The target is the bacterial UPF0235 protein GXZ75_10815.

Target sequence: MSVINISEKDGKVTFKVKVQPRASKNELAGILGDEVKIRITAPPVDGEANKGVIRFFADLFQVPKAAVTIVSGLSSRSKTVEISGVNTSEVLKVLKK

Starting minibinder sequence: SNEAERQARIRFLKGIIMGYYDENYGIDKKQDRVREELARTSSPDRRRRLEERLAELIRQENAVEAEHDVVDRELAEVEAQ

Co-folded model of the target and the binder:
């Protein structure tokens, strides 16, 4: 069984994400290996894709955009995302539903 | 020149990558149609066939992602030259 690579430290939850840009809609797209796959409508250029990722998770977890940070993989489809103001249990409920 | 060849290689790899995005878009739409049909279907036999179709589409998606990862690595190597 695949296990999401997720950790919590200092009030922040961090997990790995695989991004599909140029999608028809914004949505969770399951688990791919140890990464959460998401689809976003943003074009596949770094600045736009990264804004789309931040907006997606801010909306999903109902936190401000400032609470969502891409801590690695700014120019890669495989990114590490950090969210403040949530705990691991809350995140897993949403990502695995 | 070597730089002209490098730039041509970059354009070529980016073209291949755009093809993967197009493939995934198509697979995404097919998965949506199957999921919509599953939501409307109560027949056990039809549901089983739809679930098998969805699993096949997910396998196709995973295969595209794996190929895309290889090409991403090649592009990164060429860009670092």
């Amino acid at each position: 069984m695949s296990v999401i690579n997720i950790s919590e430290k200092d009030g922040k939850v961090t997990f790995k994400v695989k991004v599909q840009p140029r999608a028809s809609k914004n949505e969770l797209a399951g688990i791919l290996g140890d990464e959460v796959k998401i689809r976003i409508t943003a074009p596949p250029v770094d600045g736009e894709a990264n804004k789309g990722v931040i907006r997606f998770f801010a909306d999903l977890f109902q936190v401000p955009k400032a609470a969502v940070t891409i801590v690695s993989g700014l120019s890669s489809r495989s990114k590490t995302v950090e969210i403040s103001g949530v705990n691991t249990s809350e995140v897993l409920k949403v990502l695995k539903k | 020149s070597n730089e002209a060849e490098r730039q041509a290689r970059i354009r070529f790899l980016k073209g291949i990558i755009m093809g993967y995005y197009d493939e995934n878009y198509g697979i995404d739409k097919k998965q949506d149609r199957v999921r919509e049909e599953l939501a409307r279907t109560s027949s056990p036999d039809r549901r089983r066939r739809l679930e098998e179709r969805l699993a096949e589409l997910i396998r196709q998606e995973n295969a595209v992602e794996a190929e895309h990862d290889v090409v991403d690595r090649e592009l990164a190597e060429v860009e670092a030259q």

All structures and binding outcomes here were computed, and none has been checked by experiment.

## Design 1: E65D

The E65D variant was predicted to engage the target about as strongly as the starting binder did. On the binder's second helix, E65 had rested against target L32 and formed salt bridges with target K37 and R77. The shorter aspartate kept R77 and paired with target K18 instead of K37, while binder N24 lost touch with target Q20. Trading one lysine for another may have left the balance even. The starting binder remained the parent, the best design so far and the base for the next swap.

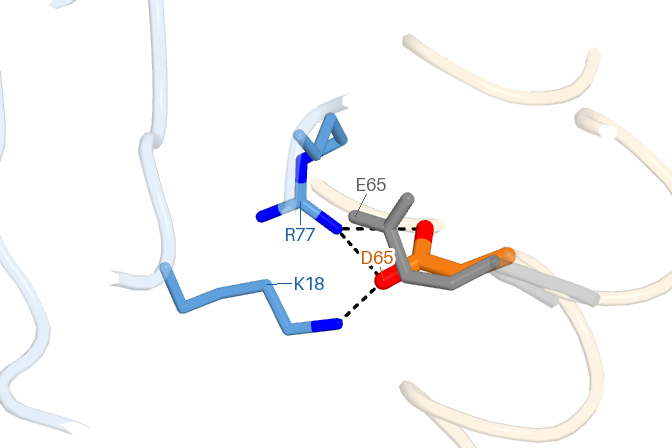
E65D near target K18 and R77, with the old binder laid onto the new pose, the old side chain in gray, the new one in orange and target residues in blue. Each close-up shows one of several predicted models, with close polar atoms joined by dashes; a bond that most other predictions lack is treated as absent in the text.

## Design 2: K29Y

K29Y yielded a binder expected to grip the target less firmly than the parent. Binder K29, on the first helix, had only grazed target S24, and the tyrosine found no lasting partner. Binder R35 also ceased to sit near the like-charged target R39, which should hardly have hurt. The contacts did not explain the decline, and the swap was dropped.

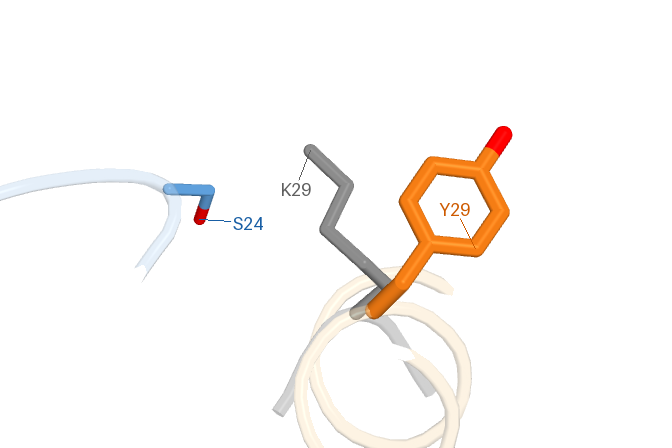
The K29Y swap, shown with target S24.

## Design 3: D28N

The model suggested that D28N enhanced recognition of the target. Binder D28, on the first helix, had formed a salt bridge with target R39. Asparagine, similar in size but neutral, stayed against R39 and hydrogen-bonded to both it and target Q20. Elsewhere, binder Y21 gained contact with target R77, and binder N24 lost contact with Q20. An amide can donate as well as accept hydrogen bonds, which may have suited this polar spot better than a charge. This design became the parent.

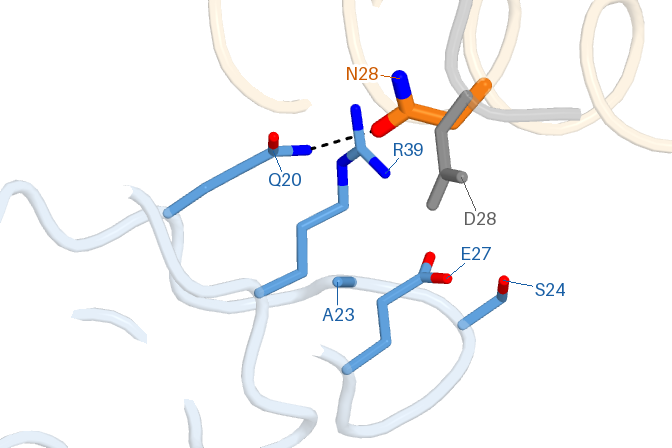
D28N among target Q20, A23, S24, E27 and R39.

## Design 4: Q31I

Once Q31I was in the sequence, predicted affinity was higher. Both side chains at this first-helix position merely brushed target R39, so the benefit was probably indirect. Binder D32 gained a hydrogen bond to target S24, and binder R35 a salt bridge with target E27. In exchange, binder M18 came away from target R22 and P44, and binder N28 lost its hydrogen bond to R39. The helix may have settled a little differently. Q31I was carried forward with D28N.

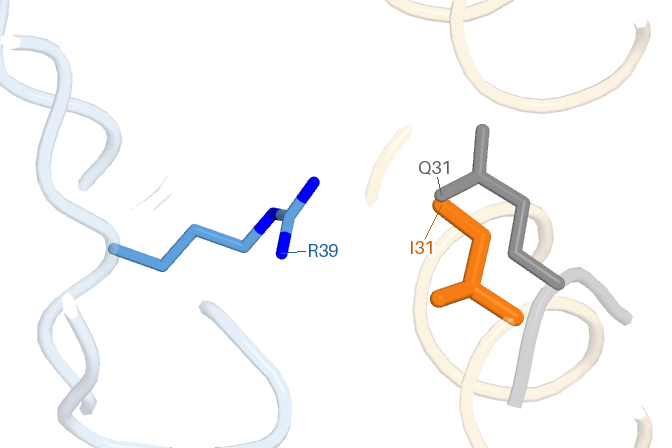
Q31I beside target R39.

## Design 5: I31E+H68Q

With I31E+H68Q, the modelled binder held the target more loosely than the parent did. Binder E31 made a salt bridge with target R39, while on the second helix Q68 still touched target R77 but lacked the histidine's hydrogen bond. The recently gained links from binder D32 and R35 to target S24 and E27 disappeared, although binder M18 and Y21 gained contact with target R22 and binder N28 again bonded to R39. This design alone could not separate the swaps, and neither was kept.

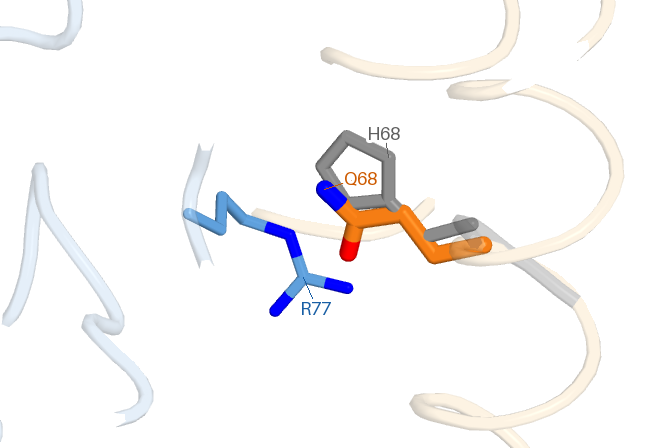
The H68Q swap of this pair, beside target R77.

## Design 6: D22Y+D69Y

The D22Y+D69Y variant was computed to engage the target far less strongly than the parent did. On the binder's first helix, D22 had paired with target R22, and on the second, D69 had paired with target K18 and R77. Y22 made no stable contact, and Y69 only skimmed R77. A new hydrogen bond from binder E61 to target Q20 apparently could not offset the lost charge pairing, though each swap's share was unclear. The parent stayed.

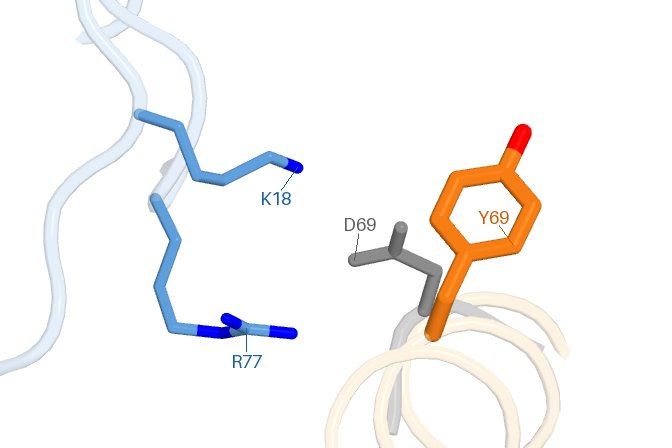
The D69Y swap of this pair, with target K18 and R77.

## Design 7: D72E

D72E gave a binder predicted to grip about as firmly as the parent. Either acid at this second-helix position formed a salt bridge with target R77, suggesting that the flexible arginine could accommodate the extra length. Binder D32 lost its salt bridge with target K25 at no evident net cost. The swap was not adopted.

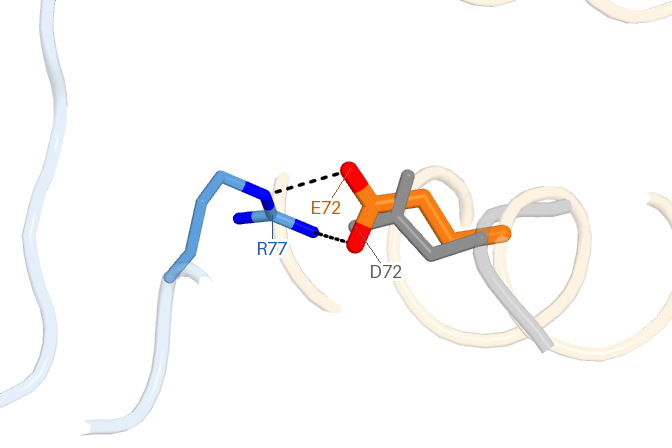
D72E next to target R77.

## Design 8: H68Q

In the model, H68Q alone left recognition of the target essentially unaffected. The glutamine again lay against target R77 without the histidine's hydrogen bond. Binder N62 gained a hydrogen bond to target K37, and binder E65 lost its salt bridge with R77. This result pointed to I31E as the likelier source of the decline in design 5, despite the salt bridge it had added. The parent kept H68.

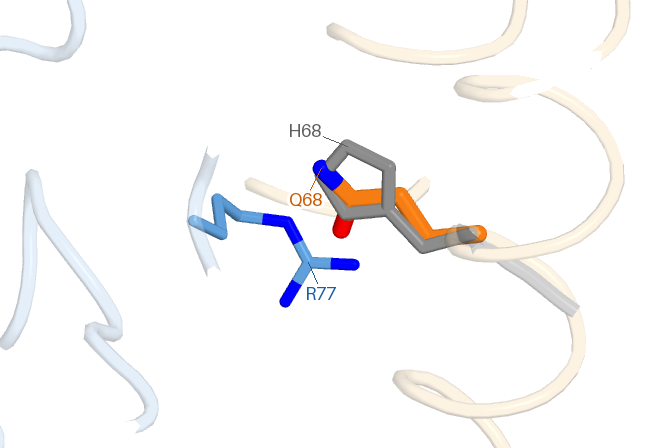
H68Q on its own, with target R77.

## Design 9: H68D

With H68D in the sequence, computed affinity was far lower. Binder H68 had both leaned on target R77 and hydrogen-bonded to it, whereas the aspartate offered a salt bridge. Binder Y21 and D72 gained interactions with R77, but binder E65 lost its bridge to it. Since H68Q had tolerated that same loss, the contacts did not readily explain so large a drop. Perhaps another acid among binder E65, D69 and D72 crowded the negative charge, or aspartate was too short to cover the arginine. The swap was discarded.

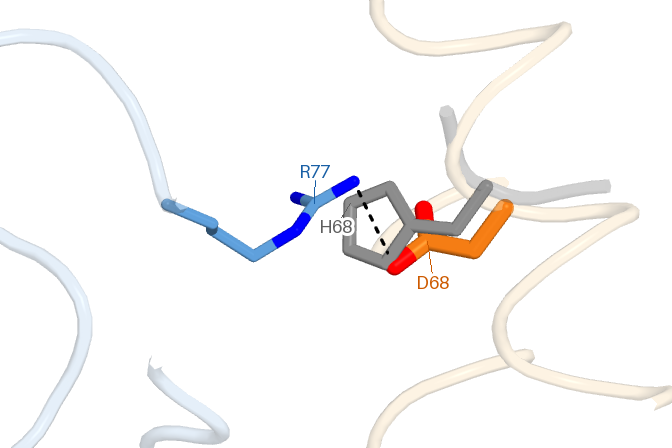
H68D beside target R77.

## Design 10: D69F

Once D69F was made, the binder was expected to hold the target more loosely than the parent did. The salt bridges from binder D69 to target K18 and R77 gave way to a glancing contact with R77, although binder E61 gained a hydrogen bond to target Q20. An uncharged ring was probably a poor substitute for a carboxylate between these basic side chains. D69 was retained.

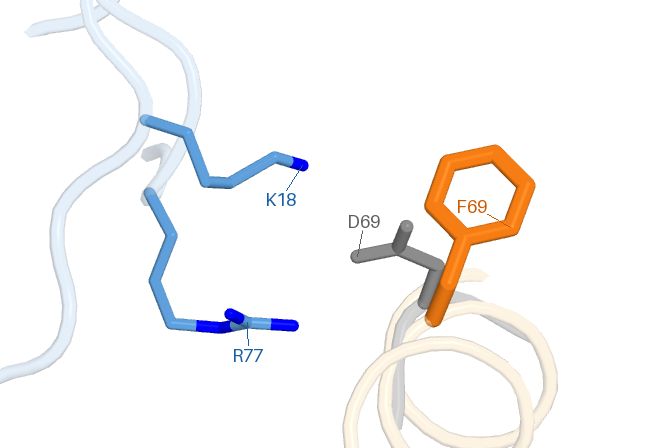
D69F with target K18 and R77.

## Design 11: D32S

The D32S variant engaged the target far less strongly than the parent in the prediction. On the first helix, binder D32 had hydrogen-bonded to target S24 and lain against target K25 in a salt bridge. Serine scarcely reached either. Removing the acid also ended a like-charge approach to target E27, but the lost contacts seemed to outweigh that relief. Because the K25 bridge had been dispensable in design 7, reach and the S24 bond may have mattered more. The parent was unchanged.

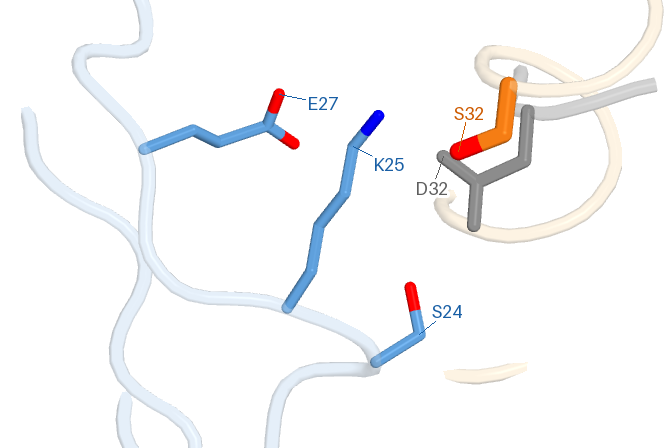
D32S near target S24, K25 and E27.

## Design 12: N28Q+R40K

N28Q+R40K produced a binder predicted to grip far less firmly than the parent. Binder N28 had hydrogen-bonded to target Q20. The longer glutamine instead lay against target A23 and R39 and bonded to the backbone of target S24. At binder position 40, also on the first helix, neither arginine nor lysine made a persistent contact. Losing the Q20 bond was a plausible cause, but neither swap was tested alone. Both were dropped.

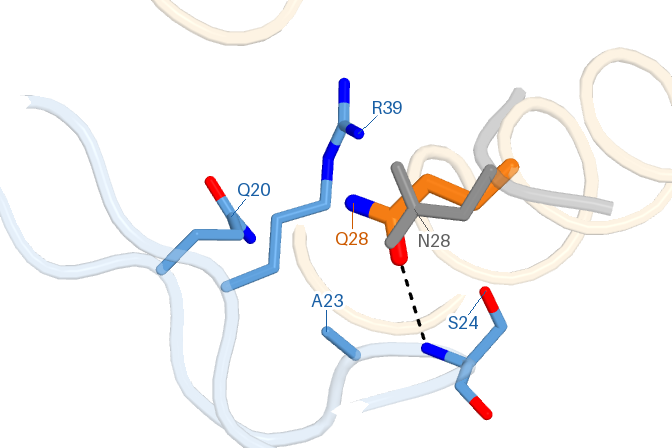
N28Q among target Q20, A23, S24 and R39.

## Design 13: E61L

The model suggested that E61L greatly hindered recognition of the target. Binder E61, on the second helix, had formed salt bridges with target K37 and R39, which leucine cannot make. The variant could not be placed reliably on the target, so its contacts were unknown and the loss of charge pairing remained only a likely explanation. The parent kept E61.

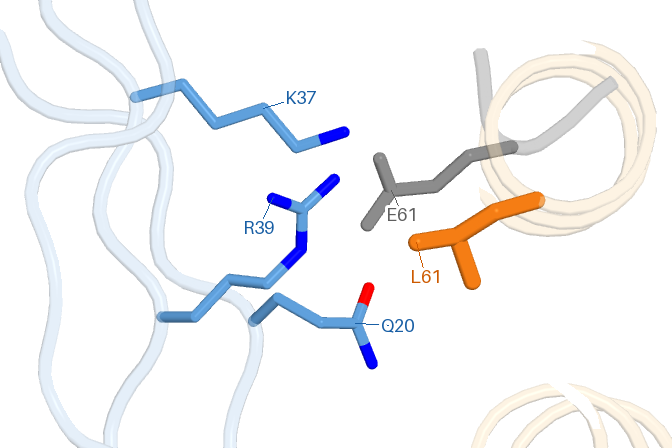
E61L, drawn with target Q20, K37 and R39.

## Design 14: M18E+E65S

Once M18E+E65S was in the sequence, predicted affinity rose. On the first helix, binder M18 had only grazed target R22, whereas E18 formed a salt bridge and a backbone hydrogen bond with it. On the second, binder S65 replaced the glutamate's salt bridge to target R77 with hydrogen bonding, partly through the backbone. Binder Y21 also settled against R22, and binder E61 touched and bonded to target Q20, while binder H68 lost its hydrogen bond to R77.

An acid plausibly suited R22, and serine may have eased the crowding of acids around R77, but neither swap could be credited separately. Both entered the parent.

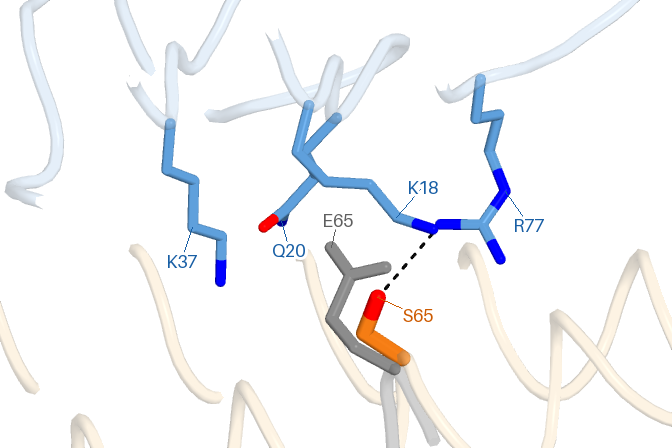
E65S with target K18, Q20, K37 and R77.

## Design 15: Y25L+D32Q

After Y25L+D32Q, the modelled binder held the target far more loosely than its new parent did. On the first helix, binder L25 touched target A23 and S24, as the tyrosine had. Binder Q32 lay against target K25 and turned the like-charge approach to target E27 into a hydrogen bond, but gave up the aspartate's bond to S24. Binder N28 also lost its bond to the S24 backbone. Weaker anchoring at S24 would fit the D32S result, although losing the aromatic ring could also have contributed. Neither swap was kept.

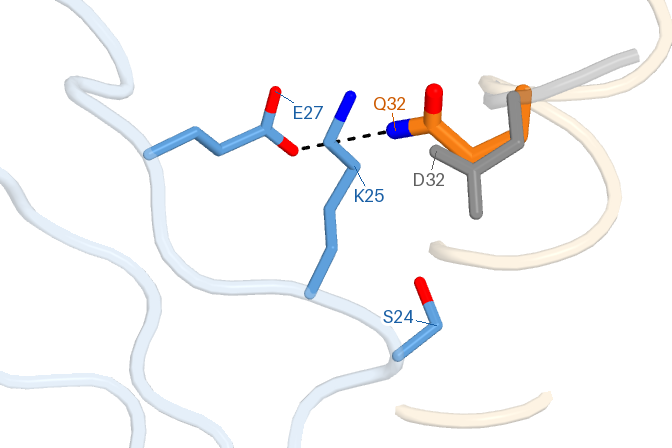
D32Q near target S24, K25 and E27.

## Design 16: D69Y

The D69Y variant was predicted to engage the target far less strongly than the parent did. Tyrosine made only faint contact with target K18 and R77, where binder D69 had formed salt bridges. Binder E61 also stopped resting against target Q20, and binder S65 lost a hydrogen bond to R77. As with phenylalanine, the missing charge was the likely cause. D69Y might thus have sufficed for the drop in design 6, though the parent differed there. It was not adopted.

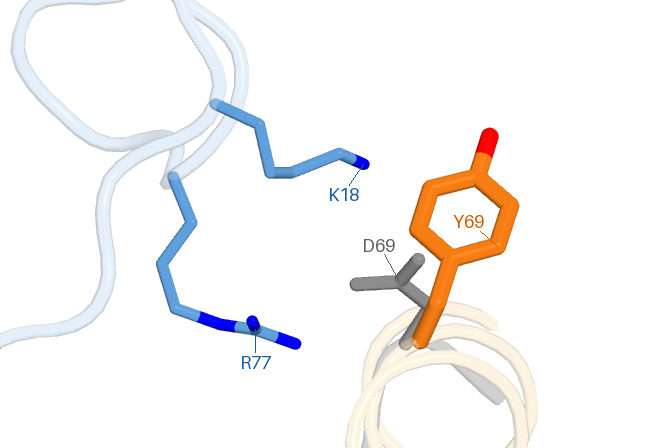
D69Y on its own, with target K18 and R77.

## The resulting binder

The best binder overall was design 14, which carried M18E+D28N+Q31I+E65S. It was predicted to bind far better than the starting sequence, and its interface was modelled with confidence.

Final sequence: SNEAERQARIRFLKGIIEGYYDENYGINKKIDRVREELARTSSPDRRRRLEERLAELIRQENAVSAEHDVVDRELAEVEAQ

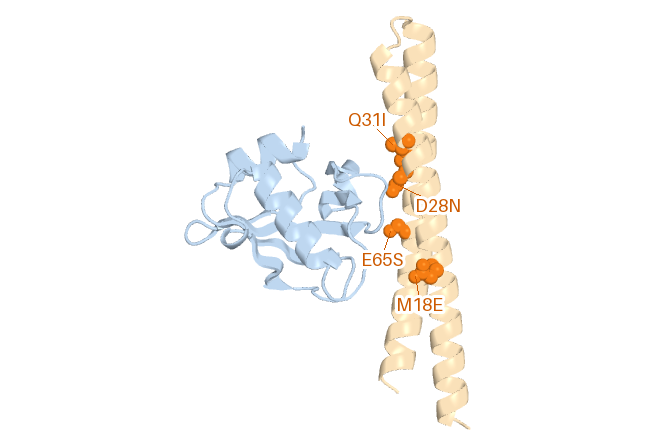
The whole final complex, with the target in pale blue, the binder in pale orange and the side chains changed by M18E+D28N+Q31I+E65S as orange spheres.

## What this target wants

The predictions favored well-placed acids facing the target's basic side chains. The clearest cases were on the binder's second helix, where E61 paired with target K37 and R39, and D69 with target K18 and R77. Around R77, the binder accepted either acid at 72 and histidine or glutamine at 68. Serine at 65 was favored together with glutamate at 18, which joined binder D22 at target R22.

On the first helix, the predictions favored short polar side chains: asparagine at 28, bonding to target Q20 and the S24 backbone, and aspartate at 32, bonding to S24. Isoleucine was preferred at 31 despite little direct contact. Binder Y21 and Y25 covered the target loop from P21 to S24, though neither was varied alone.

The binder swaps to avoid, by these predictions, were leucine at 61, aromatic rings at 69, aspartate at 68, serine at 32, tyrosine at 29 and probably glutamate at 31. Glutamine at 28 or 32 was suspect, but had been tried only alongside another swap. Even on this basic surface, a new salt bridge did not guarantee better predicted binding, so each added charge needs to be weighed against its effect on neighboring contacts.